# A minibinder against the strands and helix of antitoxin HicB

A tryptophan flanked by arginines marks one end of a site on the antitoxin HicB from Microbacteriaceae. From there the site runs across strands bearing phenylalanine, valine and glutamine to a helical surface that mixes glutamates with hydrophobic side chains.

The target sequence, which may be a single domain of the protein: MANRKTYDVTARKDGRWWFVQVPELDTVGQARSATEIEEVAREVIGLWLDAKPDSFDVALDVEIPGEARVSWERAKVLEAAARKESAEAAAYARRAVASLRAEGLTYKDAGIVLGLSPQRVQQLSKAENADALQKSA

The starting design, a minibinder of 78 residues: MEVLRTATVEKPNGSWYFILLQKFSEEHFRVFVLKRHAPTPEVDKRWIELVVMEDLKTEEEAYALFDSLIEIAEAIKE

Predicted complex (target, then binder):
């Protein structure tokens, strides 16, 4: 039922103020603090449309200011890289178990070879089977 | 649309004026003033008023209006 329009809103810090933009309406607002950004956006949009501030949605894109942005983006890059490397290592571990199993080694034997418990070898074997089914679909 | 200039005039009572000059084309400019009101006993929250001045056809005319609005906002006693 709710067919509310959503307005994209951007905000950036400009000195001690936040510059708030509503591109679709070619209008702007100004907030004293980040906590006021949504309220200011709704007030400005409401004035431009002659509409109640709660009759529409806003999608906020608040720019991280200054040095915080650089540090935050670097952290995100490193986290994504770490997730990718971890996933890749896990994939290689599953392939190693699958290879040993194809040669006829039991979970226990493969565990001795890889330095893993038989339970861990079984987990890796089950995950590889799930991946194979997903890829063959 | 391009924002050419902005100004903020703060008043002692906690209200403030935000003045904006926009360019849409070489013959179409807009100046607007947004006042964010300080809370009063009757209205215990901030709220805004907006005045829009269109029909500005030259950059010179728009800057002149922008500057005069700053002077007016600075002169208002609040």
């Amino acid at each position: 039922m709710a067919n509310r329009k959503t307005y994209d809103v951007t905000a950036r810090k400009d000195g001690r103020w936040w510059f708030v933009q509503v591109p679709e309406l070619d209008t702007v607002g100004q907030a004293r603090s980040a906590t006021e950004i949504e309220e200011v956006a709704r007030e400005v949009i409401g004035l431009w449309l002659d509409a109640k501030p709660d009759s529409f949605d806003v999608a906020l894109d608040v720019e991280i200011p200054g040095e915080a942005r650089v540090s935050w983006e670097r952290a995100k890059v490193l986290e994504a890289a770490a997730r990718k490397e971890s996933a890749e290592a896990a994939a290689y571990a599953r392939r190693a178990v699958a290879s040993l199993r194809a040669e006829g080694l039991t979970y226990k034997d493969a565990g001795i070879v890889l330095g893993l418990s038989p339970q861990r070898v079984q987990q890796l074997s089950k995950a590889e089977n799930a991946d194979a089914l997903q890829k063959s679909a | 649309m391009e924002v050419l200039r902005t100004a903020t005039v703060e008043k002692p009572n906690g209200s403030w004026y935000f003045i904006l000059l926009q360019k849409f084309s070489e013959e179409h400019f807009r100046v607007f003033v947004l006042k964010r009101h300080a809370p009063t006993p009757e209205v215990d929250k901030r709220w805004i008023e907006l005045v829009v001045m269109e029909d500005l056809k030259t950059e010179e005319e728009a800057y002149a209006l922008f500057d005069s609005l700053i002077e007016i906002a600075e002169a208002i006693k609040e």

All structures and outcomes here are a model's predictions, plausible but untested by experiment. Each round makes one substitution in the parent sequence, the best binder so far, and the substitution is carried forward only where this is stated.

## The face of the binder's sheet

Round 1 changes F to T at position 18, on binder strand 2, where the ring rests against target F19, V28 and Q30. The variant is predicted to bind worse. The model cannot place it with confidence, probably because threonine is too small and polar to cover this largely hydrophobic patch.

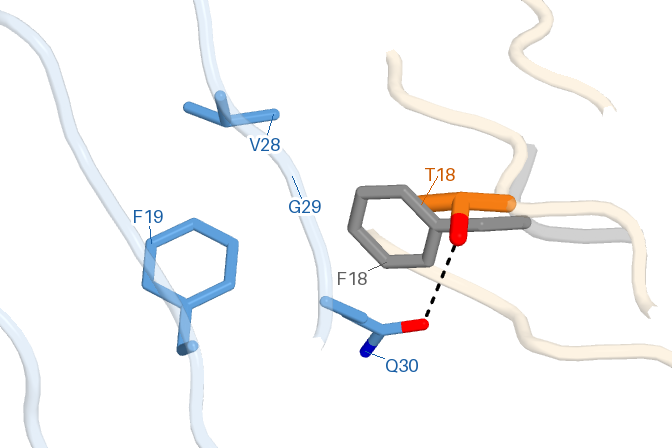
F to T at position 18, with the old side chain in gray, the new one in orange, and target F19, V28, G29 and Q30 in blue. These views use one predicted model apiece and draw its polar contacts as dashes; some don't hold up in repeat predictions, and the text doesn't count them.

Round 2 tries W to R at position 16, on the same strand, replacing an indole that lies against target W17 and R32. By the model, binding becomes less likely, and no reliable pose emerges. Arginine presumably gives up aromatic packing while bringing a positive charge close to target R32.

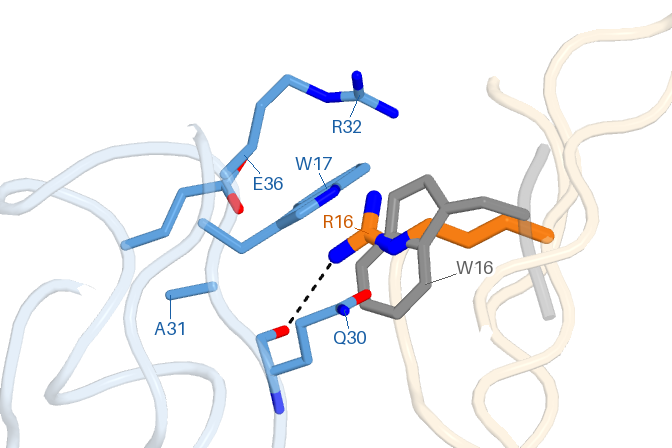
W to R at position 16, beside target W17, Q30, R32 and E36.

In round 3 the substitution is F to L at position 32, a strand 3 residue in contact with target V28. Predicted binding is about the same. The leucine only grazes target T27 and W48, while binder F18 gains target G29 and binder V52 loses target W48. The ring at position 32 appears dispensable.

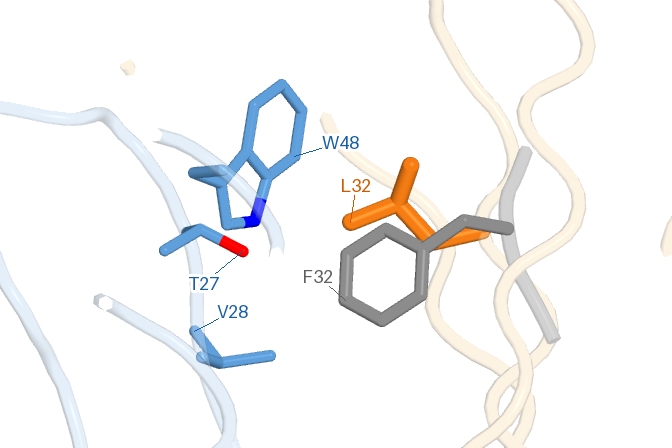
F to L at position 32, with target T27, V28 and W48.

Round 4 makes W to D at position 16, removing the ring that meets target W17 and R32. This design is predicted to bind worse and has no dependable pose. An acid might be expected to suit the target's nearby arginines, so the result suggests that complementary charge cannot replace the indole's broad surface.

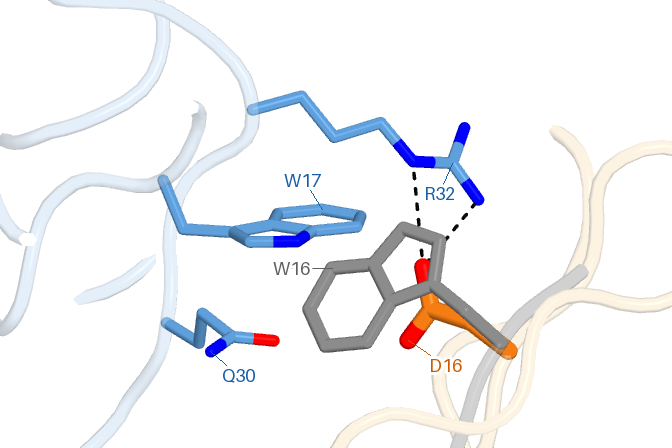
W to D at position 16, near target W17, Q30 and R32.

Round 5 moves to strand 4 with I to V at position 48, where isoleucine touches E43, V44 and L47 of the target helix. The model finds binding about as likely as before. Of those partners valine keeps only L47, and binder F18 picks up target G29. The extra reach of isoleucine seems to matter little here.

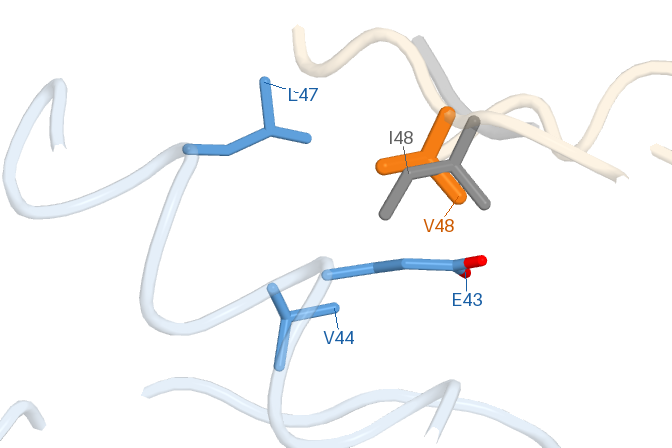
I to V at position 48, facing target E43, V44 and L47.

Round 6 changes F to Q at position 18, the ring covering target F19, V28 and Q30. The variant is less likely to bind, by the model, and its placement is uncertain. Glutamine is longer than threonine yet also falls short, which points to a need for hydrophobic or aromatic surface.

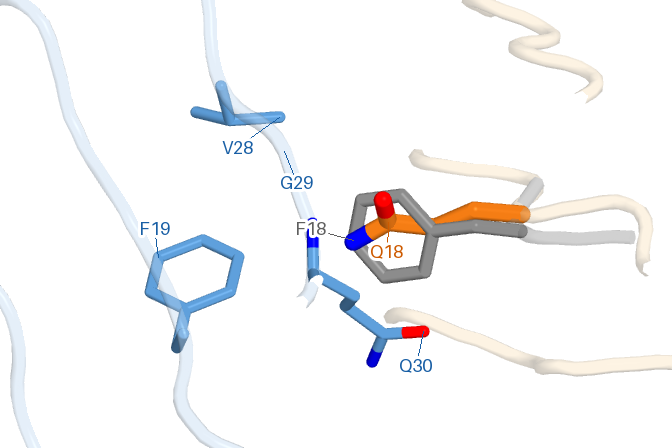
F to Q at position 18, with target F19, V28, G29 and Q30.

## The binder's helix and the loop before strand 4

Round 7 makes A to K at position 75, in the binder's helix, where alanine has no lasting contact with the target. The design is predicted to bind better and becomes the parent sequence. Lysine makes no lasting contact either, so the contacts do not explain the gain. An effect on the helix or on overall charge is possible.

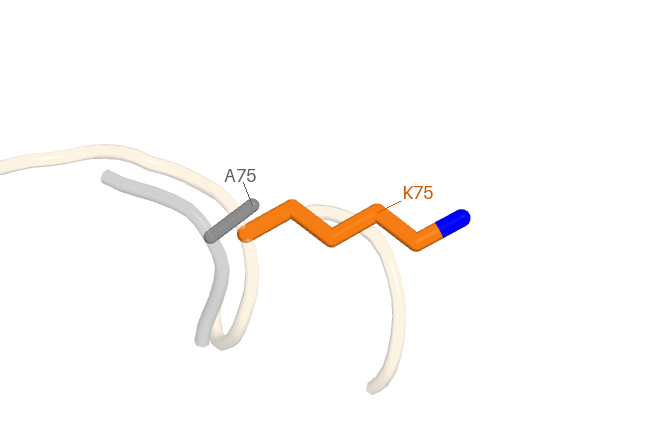
A to K at position 75, with no target residue close enough to draw.

Round 8 tries D to P at position 44, a loop residue with no regular partner on the target. Predicted binding is essentially unchanged. Proline also stays clear of the target, while binder I48 gains target V40 and binder F18 loses target V28. The loop apparently tolerates a stiffer, uncharged residue.

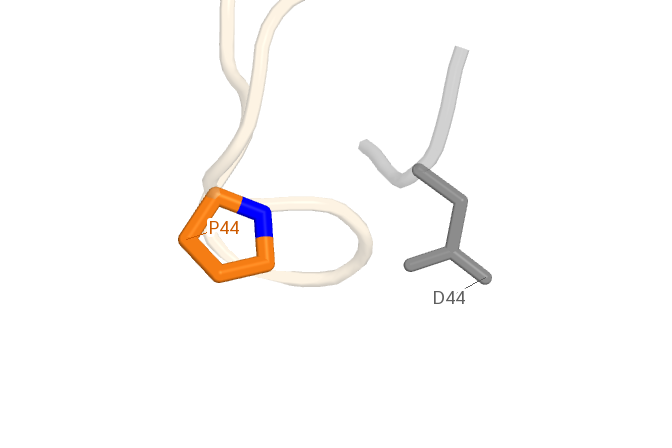
D to P at position 44, with the old binder laid onto the new pose and no target residue near enough to show.

Round 9 changes R to Y at position 46, in the same loop, where arginine brushes target E39 and E43. By the model, this variant is less likely to bind. Tyrosine finds no steady partner. Binder W16 loses target R32 and trades the hydrogen bond it makes to target Q30 in the parent sequence for simple packing. The bulky ring may shift how the binder sits.

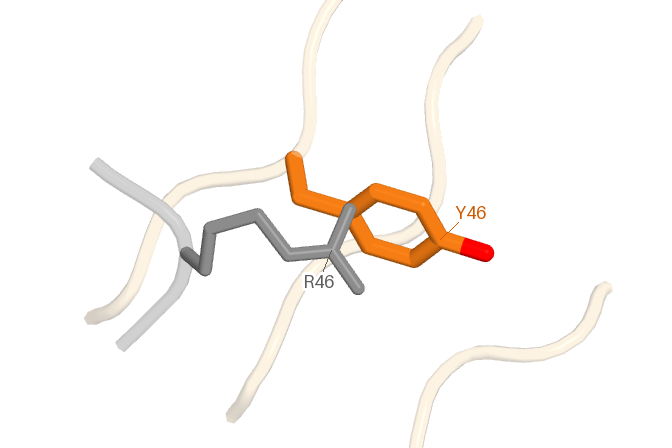
R to Y at position 46, with the old binder laid onto the new pose and no target residue within drawing range.

## Along binder strands 1 and 2

Round 10 makes L to R at position 20, where the strand 2 leucine sits against target V28. The design is predicted to bind far worse, and the model settles on no clear arrangement. A long, charged side chain is probably hard to bury against the target's valine.

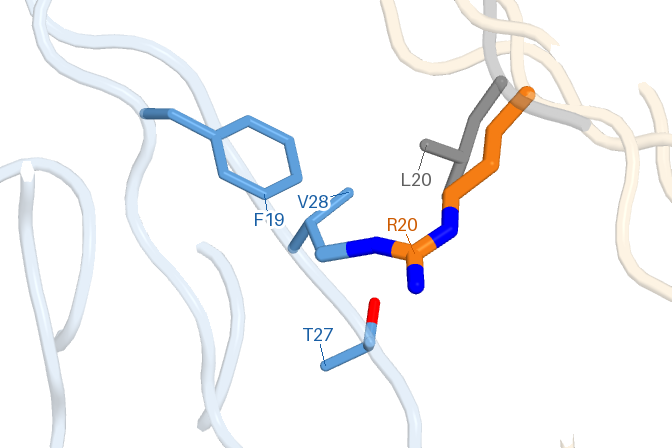
L to R at position 20, near target F19, T27 and V28.

Round 11 tries T to R at position 8, on strand 1. The threonine fits against target W17 and Q30 and forms a hydrogen bond with the latter. Binding is far less likely, by the model, and no trustworthy pose results. Arginine may both crowd a spot suited to a small polar residue and repel target R16.

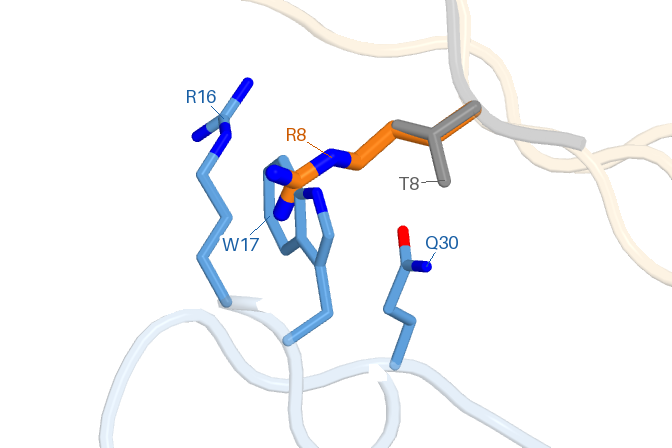
T to R at position 8, with the variant laid onto the earlier pose beside target R16, W17 and Q30.

In round 12 the substitution is G to Q at position 14, a strand 2 glycine in faint contact with target R32. The variant is predicted to bind worse. Glutamine holds no steady contact, and binder F18 loses target V28. Glycine may allow a local backbone shape that glutamine adopts less easily.

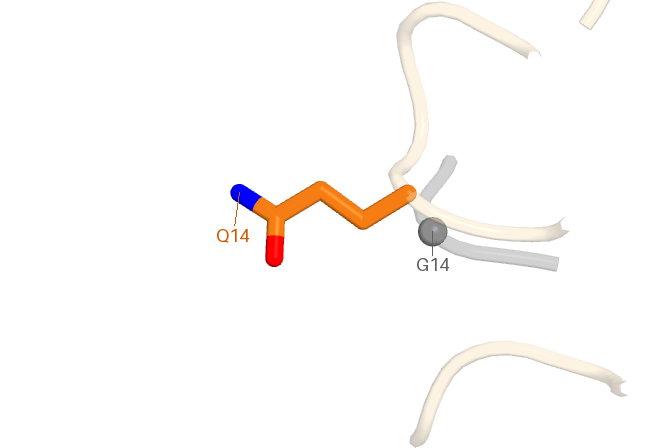
G to Q at position 14, with no target residue close enough to appear.

Round 13 repeats W to R at position 16, now with binder K75 present. Here the tryptophan touches target W17 and R32 and hydrogen-bonds to target Q30. The model predicts much worse binding and again cannot position the binder reliably. Lost aromatic packing remains the likely cause, perhaps compounded by charge repulsion.

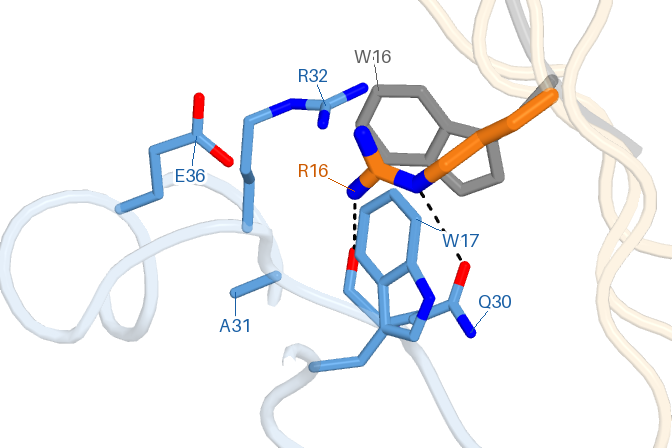
W to R at position 16, among target W17, Q30, A31, R32 and E36.

## Around strand 4 and across to strand 2

Round 14 changes R to N at position 46, the loop arginine that skims target E39 and E43. The design is predicted to bind about as well as the parent sequence. Asparagine keeps a light touch on target E43, while salt bridges disappear between binder E10 and target R32 and between binder R36 and target E36. Positive charge at position 46 thus seems unnecessary, and tyrosine's penalty more plausibly comes from its size or shape.

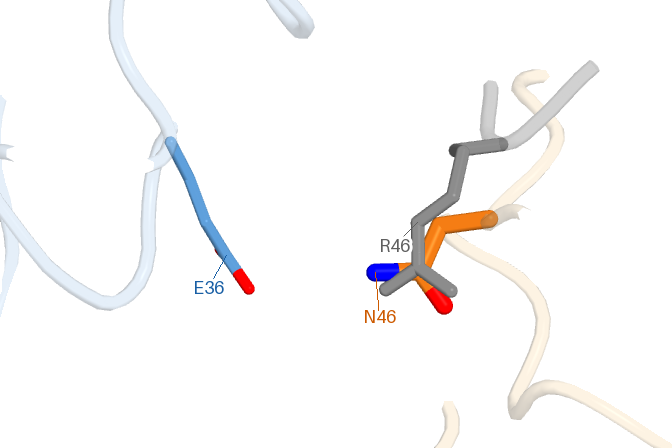
R to N at position 46, with the old binder laid onto the new pose and target E36 shown.

Round 15 makes W to Y at position 47, on strand 4, where the tryptophan of the parent sequence presses against target Q30, V40 and V44. This variant is predicted to bind far better and becomes the parent sequence, keeping binder K75.

The tyrosine itself only just reaches target E43. Its binder neighbor I48, however, gains contact with target V40 and a backbone hydrogen bond to target E43, and binder M53 now meets target W48. Binder R30 loses its hydrogen bond to the backbone of target D26, and binder R36 its salt bridge to target E43. One reading is that the large indole acts as a wedge, and that a smaller ring lets strand 4 settle along the target helix.

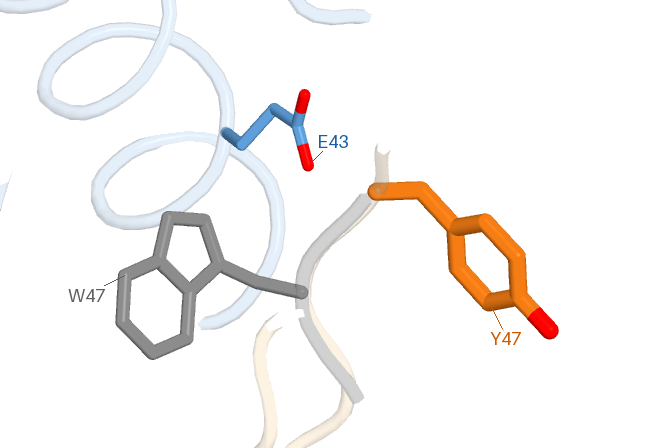
W to Y at position 47, with the old binder laid onto the new pose next to target E43.

Round 16 tries W to K at position 16, where the indole still lies against target W17 and R32 and hydrogen-bonds to target Q30. By the model, the design is far less likely to bind, with no convincing pose. Lysine, arginine and aspartate all lose ground here, so the missing ring is the simplest shared explanation.

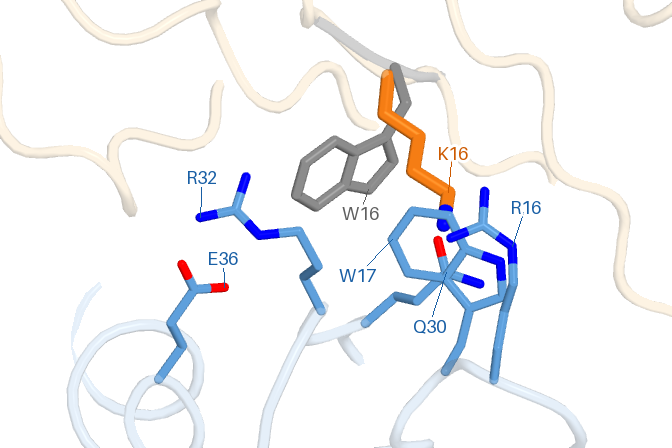
W to K at position 16, with the variant laid onto the earlier pose near target R16, W17, Q30, R32 and E36.

Round 17 changes L to V at position 20, shortening the side chain that meets target V28. The variant is predicted to bind better and is carried forward as the parent sequence. Valine keeps that contact, although binder W16 loses its hydrogen bond to target Q30. The contacts alone do not explain the gain, but valine favors strands and may fit more neatly while remaining hydrophobic, unlike arginine.

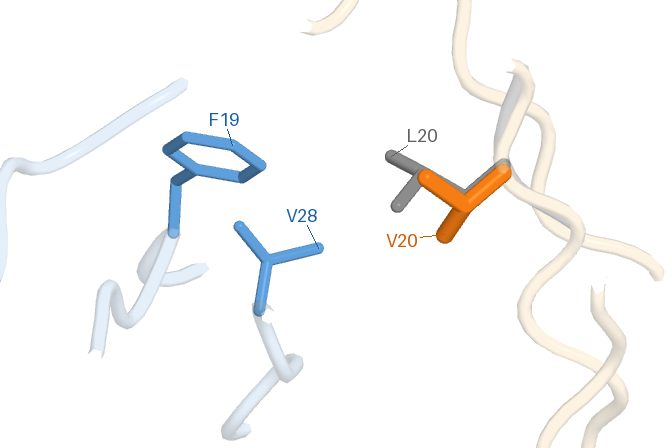
L to V at position 20, beside target F19 and V28.

Round 18 makes E to G at position 49, a strand 4 residue that lightly touches target L47. The model sees no real change in binding. Glycine keeps the glancing contact, binder I48 loses target L47, and binder W16 regains its hydrogen bond to target Q30. The glutamate side chain probably contributes little.

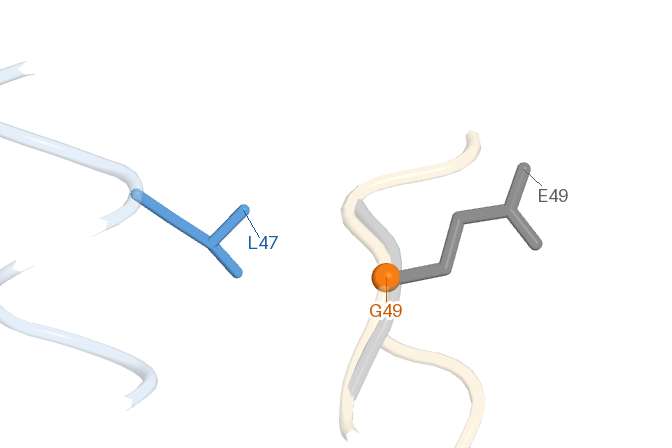
E to G at position 49, with target L47.

## The whole interface

The best design overall comes from round 17 and combines A to K at position 75, W to Y at position 47 and L to V at position 20. It is predicted to bind far better than the start, and its interface is modelled with confidence.

Its sequence: MEVLRTATVEKPNGSWYFIVLQKFSEEHFRVFVLKRHAPTPEVDKRYIELVVMEDLKTEEEAYALFDSLIEIAEKIKE

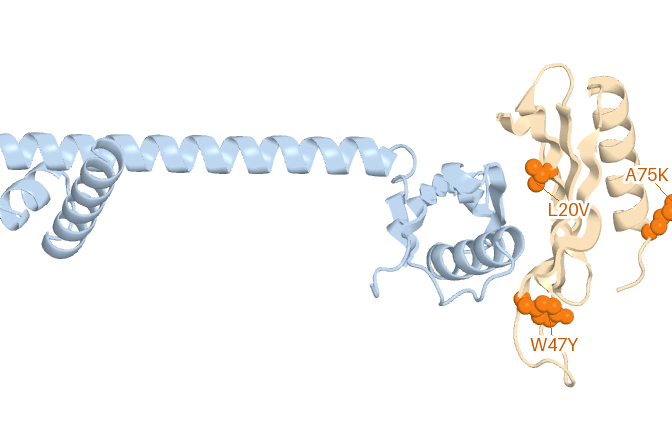
The final complex, with the target in pale blue, the binder in pale orange, and the changed binder side chains V20, Y47 and K75 as orange spheres.

Over the target's strands, the predictions favor aromatic rings with compact residues beside them. Binder W16 lies against target W17, and binder F18 covers target F19, V28, G29 and Q30. Position 8 suits a small hydrogen-bonding residue such as threonine, facing target Q30. Position 20 suits a small hydrophobic one against target V28, with valine preferred to leucine.

Along the target helix, the predictions favor hydrophobic cover, with binder I48 against target V40, E43 and L47, and binder F32, L34, L50 and M53 around target W48. Somewhat smaller hydrophobic residues are tolerated at positions 32 and 48 in the starting design. At position 47, tyrosine is strongly preferred to tryptophan even though it touches the target less.

Polar contacts complete the modelled interface. Binder E10 pairs with target R16 and R32, binder R36 pairs with target E36 and E39, and binder Q22 hydrogen-bonds to the backbone of target D26, though no round tests these positions directly. The predictions also favor glycine at binder position 14 and, for unclear reasons, lysine at 75. They disfavor charged replacements for the ring at 16, polar replacements for the ring at 18, arginine at 8 or 20, and tyrosine at 46.